Designing a minibinder against a bacterial WGR domain-containing protein

The target is a bacterial WGR domain-containing protein, possibly just one domain of it.

Target sequence: MARVHVIDSVFKEYPSKWKLCFQWCLYDYENGKSDKGFRFIWKTPEGKLQAARGQARIPDIDAIHELTEQAKKAGWAYKGDEKTI

Starting design, a 94-residue minibinder: EERLSYSFREDGRLYVYPLPEDDVEEPLIFFRRNFPPPDDDGFNVGIFEREIDGEDLTVIIIAGRGRIRAFAFRRDLFSFDLILEVVERFLEER

The predicted pose of the binder on its target:
């Protein structure tokens, strides 16, 4: 099973206390390869990541915009030739 | 039914053509295991950076509504705003 290392995370908290997270990640695959990347994932009110087979409903597209703007402000894709994000 | 595509953005246009599944095997297997398609109108998004055929690419994988799509962009053309654009395209398919 692949492992995911979270480099940084931003989130939006809903009234239900569920958090939609946008995370900067390193994916480690079982064959020794890896990729850097990003994902959207829910955290429960207790702070646990929702299981992958659970419902991962993004409630509206504006949440994606809000979270990506937070990532920009956090400097995830910073500087030089590599500021694409 | 799964459909993978290779997308370029030029001059505000999105060009789409087939993306060989072998080029994104690892993230696709990982995404299927960790982000299975929802059984309602929800969806998941994963983004992966990798080199394919000498080009540095950003691959956006979206799963939901009974399908999986991949969109690949050259890294120098990728921005977080493209995530919104491909999600809108994914949601308009049916």
């Amino acid at each position: 099973m692949a492992r995911v290392h979270v480099i940084d995370s931003v989130f939006k908290e809903y009234p239900s206390k569920w958090k939609l997270c946008f995370q900067w990640c390193l994916y480690d695959y079982e064959n020794g390869k890896s990729d850097k990347g990003f994902r959207f994932i829910w955290k429960t009110p207790e702070g646990k990541l929702q299981a992958a087979r659970g419902q991962a409903r993004i409630p509206d597209i504006d949440a994606i915009h809000e979270l990506t703007e937070q990532a920009k402000k956090a400097g995830w894709a910073y500087k030089g030739d590599e500021k694409t994000i | 039914e799964e459909r993978l595509s290779y997308s370029f953005r030029e001059d505000g246009r999105l060009y789409v053509y087939p993306l060989p599944e072998d080029d994104v095997e690892e993230p696709l297997i990982f995404f299927r295991r960790n982000f299975p398609p929802p059984d309602d109108d929800g969806f998941n998004v994963g983004i992966f950076e990798r080199e394919i055929d000498g080009e540095d690419l950003t691959v956006i994988i979206i799963a939901g509504r009974g399908r999986i799509r991949a969109f690949a962009f050259r890294r120098d053309l990728f921005s977080f705003d493209l995530i919104l654009e491909v999600v809108e395209r994914f949601l308009e398919e049916r």

Every structure and outcome here is computed, and none is measured.

The binder's third strand pairs with the target's backbone at Lys36 and Phe38. Its first helix lays Glu26 and Phe30 against the target's Tyr27 to Lys33 region. Its second helix sets Phe80, Leu84 and Val87 along the target helix running from Ile61 to Lys72. Each step mutates the best design so far and is compared with it.

Step 1. Ile47Trp + Leu84Ser changes a strand residue resting on the target's Phe38 and a helix residue against its Ile61, Ile64 and His65. The predicted result is a large loss of binding. No reliable pose emerges. Tryptophan may crowd the strand, or serine may leave the hydrophobic helix face uncovered.

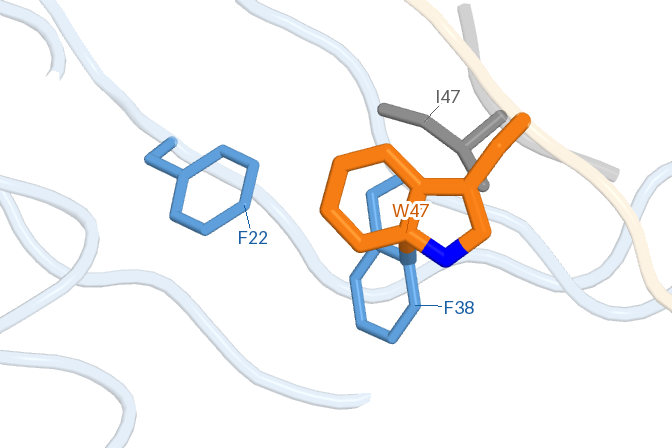
Ile47Trp near the target's Phe22 and Phe38, with the old side chain gray, the new one orange and target residues blue. Here and below, any dashes link polar atoms that lie close in one sampled model; the text goes by what most predictions agree on, which may be fewer bonds.

Step 2. Phe35Tyr alters a loop residue with no lasting target contact. The variant is predicted to bind more strongly, and it is kept. Tyr35 hydrogen-bonds to the target's Arg39 and touches its Ala56, while binder Pro38 reaches target Arg57. The added hydroxyl probably helps anchor the loop.

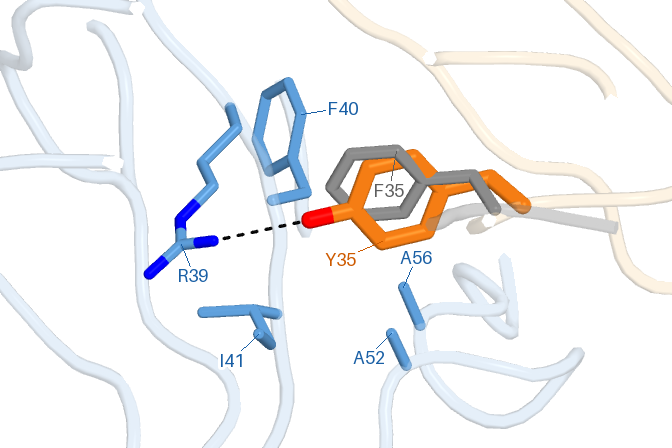
Phe35Tyr with the target's Arg39 and Ala56.

Step 3. In Glu26Gly + Asn34Gln + Val87Leu, Glu26 engages the target's Tyr29, Asn31 and Lys33, Asn34 grazes its Ala52 to Gly54, and Val87 meets its Ile61 and Ile64. The combination is predicted to disfavor binding and is dropped. Gln34 touches Ala52 and Leu87 keeps the same partners, but Gly26 loses contact and the binder shifts. Glycine may loosen the first helix, though its effect is not isolated.

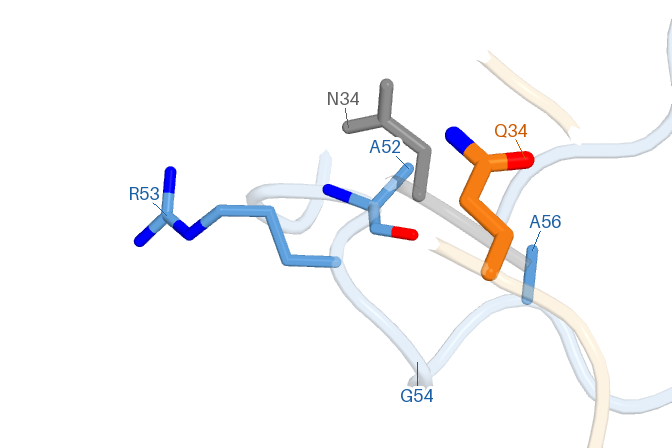
Asn34Gln near the target's Ala52, Arg53 and Gly54, with the old binder laid onto the new pose.

Step 4. Glu88Leu replaces a helix residue lying against the target's Ile61. Our model suggests that recognition barely changes, so Glu88 stays. Leucine makes the same contact, which glutamate's carbon stem apparently serves just as well.

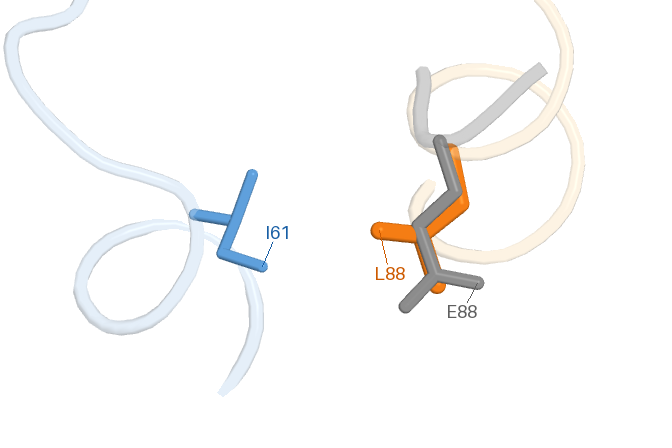
Glu88Leu beside the target's Ile61.

Step 5. In Phe80Lys + Ile83Leu, Phe80 sits among the target's Phe22, Phe38, Thr68, Ala71, Lys72 and Trp76, while Ile83 skims its Phe22, Ile64 and Thr68. The pair appears to compromise predicted binding severely and is discarded. Lys80 trades the aromatic pocket for target Tyr78 and a salt bridge to Glu69, and Leu83 meets Ile64. An exposed ion pair probably cannot repay the loss of a buried ring.

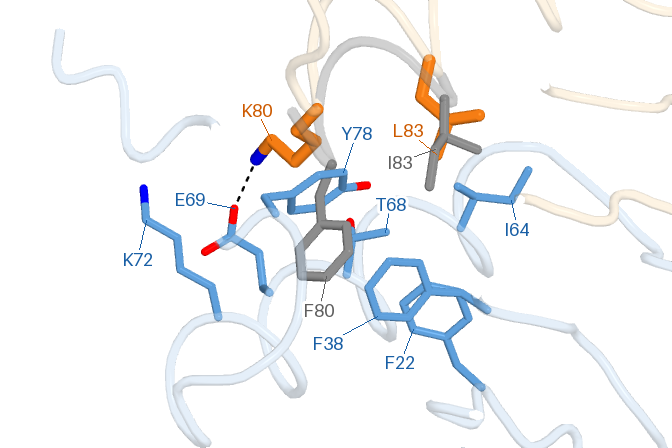
Phe80Lys + Ile83Leu with the target's Phe22, Phe38, Ile64, Glu69 and Tyr78.

Step 6. Pro36Asp + Pro38Asp + Asp76Glu replaces prolines touching the target's Arg53 and Arg57, respectively, and an aspartate without steady contact. Predicted binding is near parity, and nothing is kept. The new acids form no salt bridges. The binder shifts, losing Glu26's contacts but pairing Val45 with the target's Ala56 backbone, changes that may cancel.

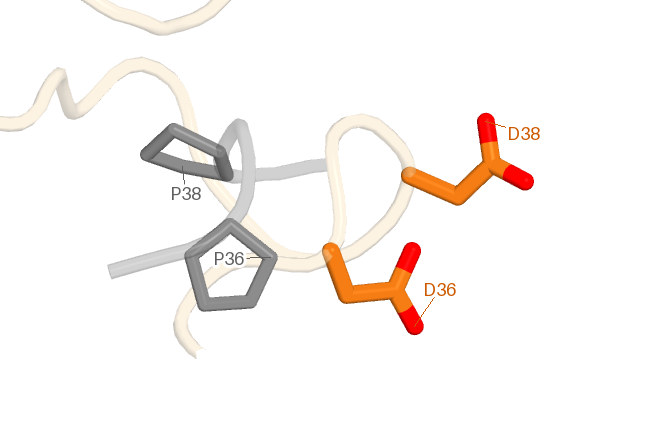
Pro36Asp + Pro38Asp, with the old binder laid onto the new pose and no target residue close enough to draw.

Step 7. Glu49Arg reverses the charge of a strand residue hydrogen-bonded to the target's Lys36 backbone and Tyr78. The variant is expected to bind about as strongly, so Glu49 remains. Arg49 forms a salt bridge with target Asp35, and binder Phe30 moves to target Arg53 and Gln55 as Glu26 disengages. One set of contacts seems to replace another.

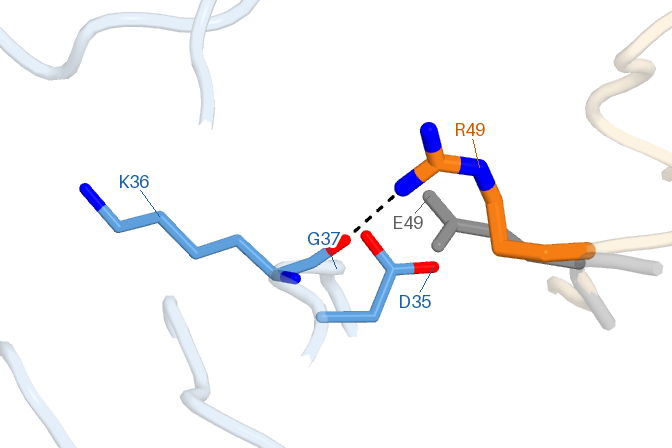
Glu49Arg near the target's Asp35 and Lys36, with the old binder laid onto the new pose.

Step 8. In Ile47Phe + Ser79Val + Glu88Ile, Ile47 pairs with the target's Phe38, Ser79 has no stable partner, and Glu88 touches target Ile61. Together the mutations disfavor modelled binding and are set aside. Phe47 reaches the target's Phe22, Phe38 and Phe40, but its backbone now bonds to Gly54, and the shifted binder loses Glu26's contacts. The larger ring may displace the strand, although the other mutations could contribute.

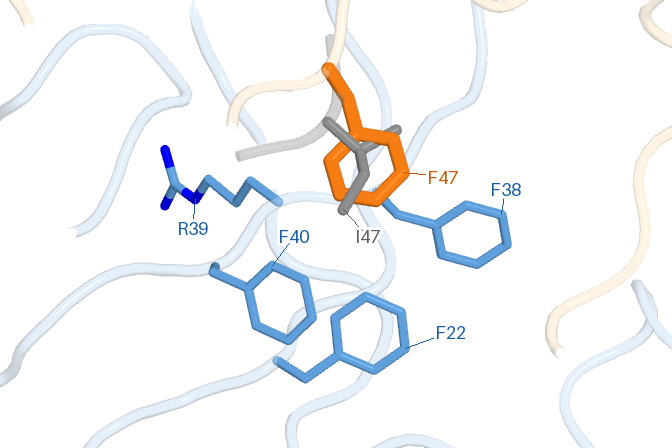
Ile47Phe among the target's Phe22, Phe38 and Phe40, with the old binder laid onto the new pose.

Step 9. Glu26Leu + Val45Gln + Ser79Tyr changes the partner of the target's Lys33, a valine against its Phe40 and Ile58, and the unengaged serine. Our model suggests little effect on recognition, and none is retained. The binder shifts, and Leu26 and Phe30 lose their earlier contacts. Gln45 keeps valine's partners and adds a backbone bond to target Ala56, which may compensate.

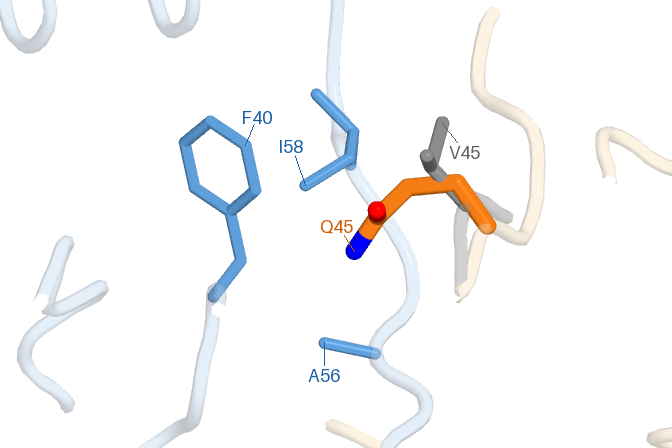
Val45Gln with the target's Phe40, Ala56 and Ile58, the old binder laid onto the new pose.

Step 10. In Arg75Glu + Phe78Met, both in a loop, Arg75 brushes the target's Ile85 and Phe78 leans on its Tyr78. The pair appears to boost predicted binding and is carried forward. Met78 keeps that contact and bonds to the backbone of target Gly80, while Glu75 only grazes Tyr78. The loop may fit the target's tail better, but neither mutation can be credited alone.

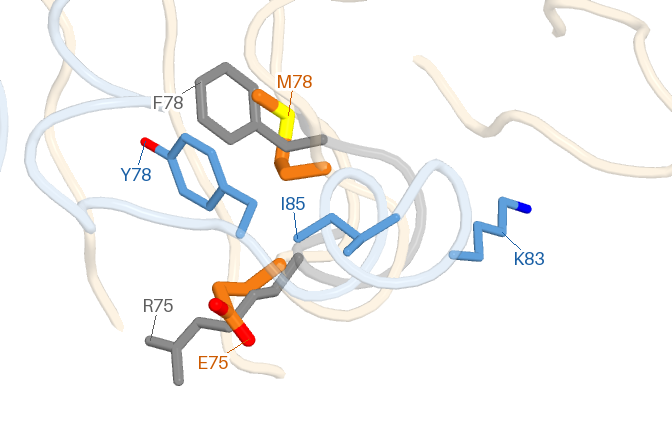
Arg75Glu + Phe78Met near the target's Tyr78, Lys83 and Ile85.

Step 11. Ile47Glu + Phe48Tyr alters strand neighbors that contact the target's Phe38 and Tyr27, respectively. The computed result is a large loss of binding, and both are dropped. The model finds no dependable pose. Burying a charge against an aromatic surface is the likelier cause, though Tyr48 is not tested separately.

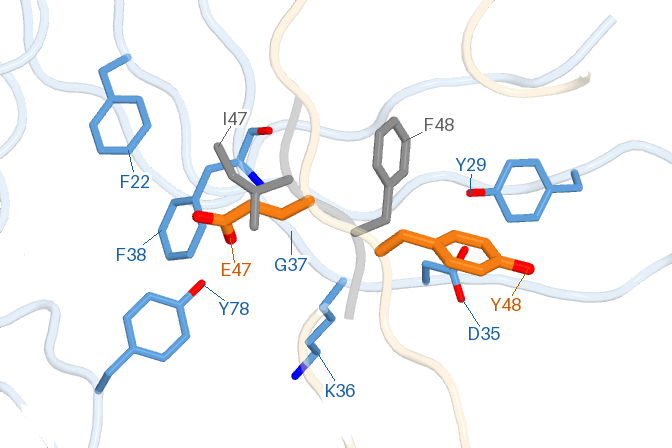
Ile47Glu + Phe48Tyr near the target's Phe22, Tyr29 and Phe38, with the variant laid onto the earlier pose.

Step 12. Phe43Gln replaces a loop residue that bonds to the target's Ile58 backbone and covers its Ile58, Asp60 and Ile64. The variant is predicted to bind far less strongly, so Phe43 stays. It cannot be placed with confidence. A polar amide presumably fails to cover the isoleucines as the ring does.

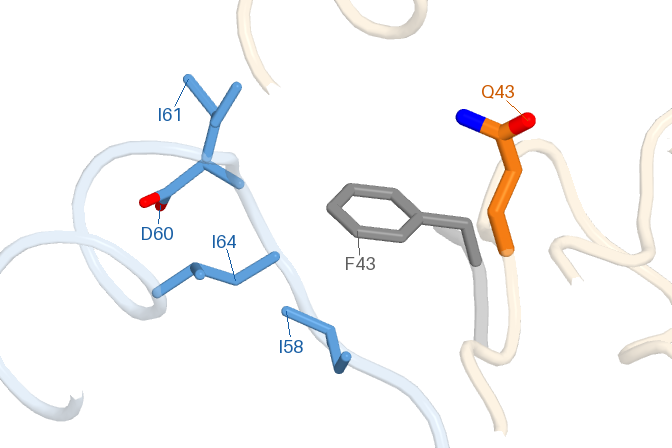
Phe43Gln near the target's Ile58, Asp60 and Ile64, with the variant laid onto the earlier pose.

Step 13. Ile47Thr puts a smaller, polar side chain where isoleucine rests on the target's Phe38. It is predicted to disfavor binding and is not kept. Thr47 preserves the strand pairing and adds hydrogen bonds to the target's Phe38 backbone and Tyr78, but loses the packing. Hydrophobic contact seems worth more here than those bonds.

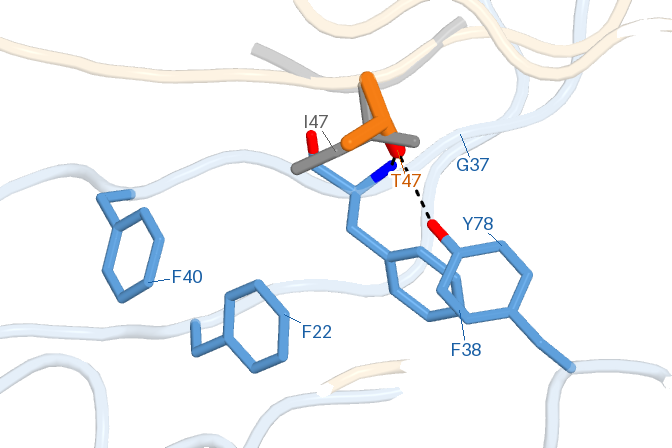
Ile47Thr with the target's Phe38 and Tyr78.

Step 14. In Asn44Thr + Asp76Arg + Met78Asp, Asn44 hydrogen-bonds to the target's backbone at Ala56 and Arg57, Asp76 skims its Lys79 and Gly80, and Met78 holds its Tyr78 and Gly80. Our model suggests enhanced recognition, and all three are kept. Thr44 rests on Ala56, while Arg76 and Asp78 make little or no contact. Binder Leu77 now meets target Phe38, and Tyr35 lies against target Arg39. With hydrogen bonds also lost, the contacts do not clearly explain the gain.

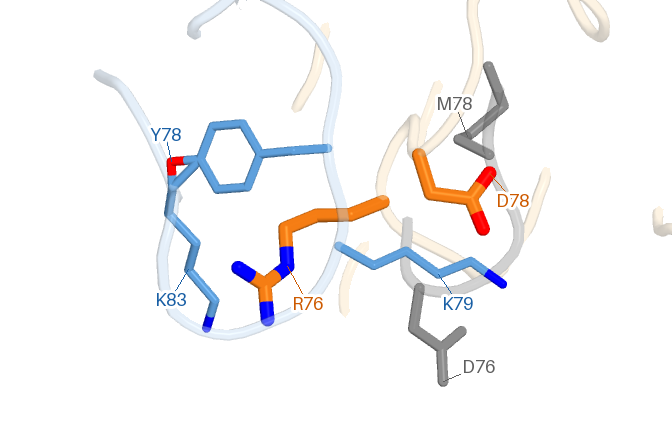
Asp76Arg + Met78Asp near the target's Tyr78, Lys79 and Lys83.

Step 15. Phe30Glu replaces a ring lying across the target's Ala2, Val4, Tyr27 and Tyr29. It appears to compromise predicted binding severely and is discarded. Glu30 retains only Ala2, hydrogen-bonding to its backbone, and binder Tyr35, Pro38 and Thr44 also lose contacts. A carboxylate probably suits this nonpolar patch poorly.

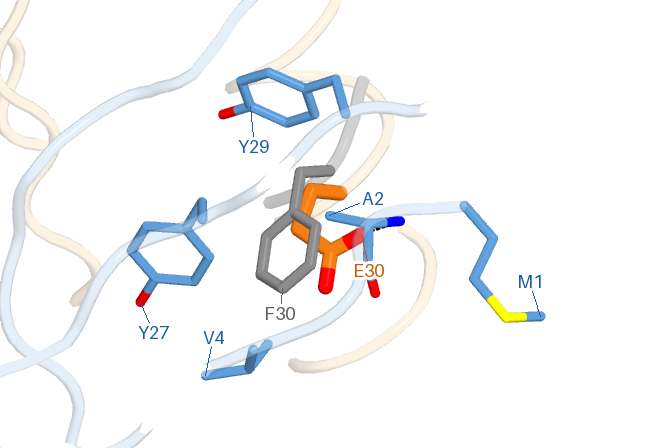
Phe30Glu with the target's Ala2, Val4, Tyr27 and Tyr29.

Step 16. Pro36Asp + Thr44Gln + Glu75Arg changes Thr44, against the target's Ala56, and two loop residues now without steady contact. The predicted result is a large loss of binding, and none is kept. Gln44 turns to target Gln55, Asp36 and Arg75 find no partners, and the binder shifts, losing Glu26's contacts. Glutamine may disturb the strand's start, but the cause is not isolated.

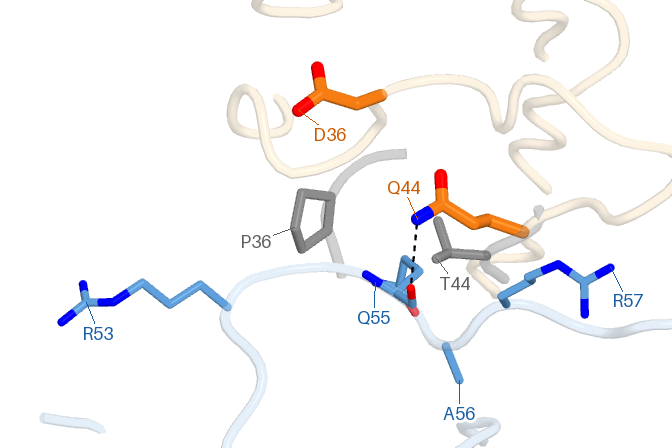
Pro36Asp + Thr44Gln near the target's Arg53, Gln55, Ala56 and Arg57.

Step 17. Asp40Gly removes a loop side chain that forms a salt bridge with the target's Arg57. The variant is expected to bind less strongly, so Asp40 stays. Gly40 makes no lasting contact, and binder Asp41 loses its own bridge to Arg57. Lost charge pairing and a floppier loop are both plausible reasons.

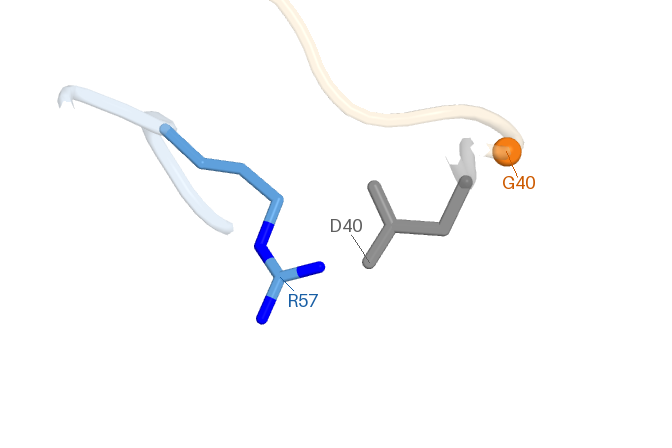
Asp40Gly beside the target's Arg57.

The best design overall comes from step 14 and carries Phe35Tyr + Asn44Thr + Arg75Glu + Asp76Arg + Phe78Asp. It is predicted to bind far better than the start, with a confidently modelled interface.

Final design: EERLSYSFREDGRLYVYPLPEDDVEEPLIFFRRNYPPPDDDGFTVGIFEREIDGEDLTVIIIAGRGRIRAFAFRERLDSFDLILEVVERFLEER

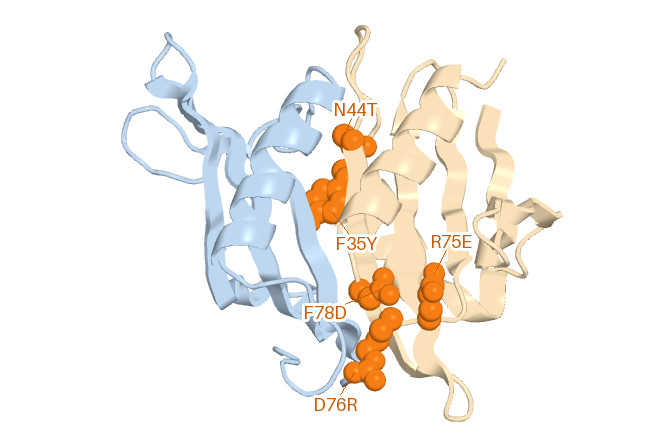
The final complex, with the target pale blue, the binder pale orange and side chains that differ from the start as orange spheres.

The predictions favor hydrophobic anchors around a strand paired with the target's Lys36 and Phe38. Single mutations support binder Phe30 on the target's Val4, Tyr27 and Tyr29, Phe43 on its Ile58 and Ile64, and Ile47 on its Phe38. Evidence from combined mutations also favors Phe80 in the pocket by the target's Phe22 and Trp76, and Leu84 along its helix.

Around these anchors, the predictions favor Tyr35, able to hydrogen-bond to the target's Arg39, and an acidic Asp40 facing its Arg57. Binder positions 49 and 88 tolerate the substitutions tried, and Glu26's contacts can be exchanged for others. The main things to avoid are polar or charged side chains at the anchors, even when they offer new bonds, glycine at position 40, and probably bulky rings at position 47.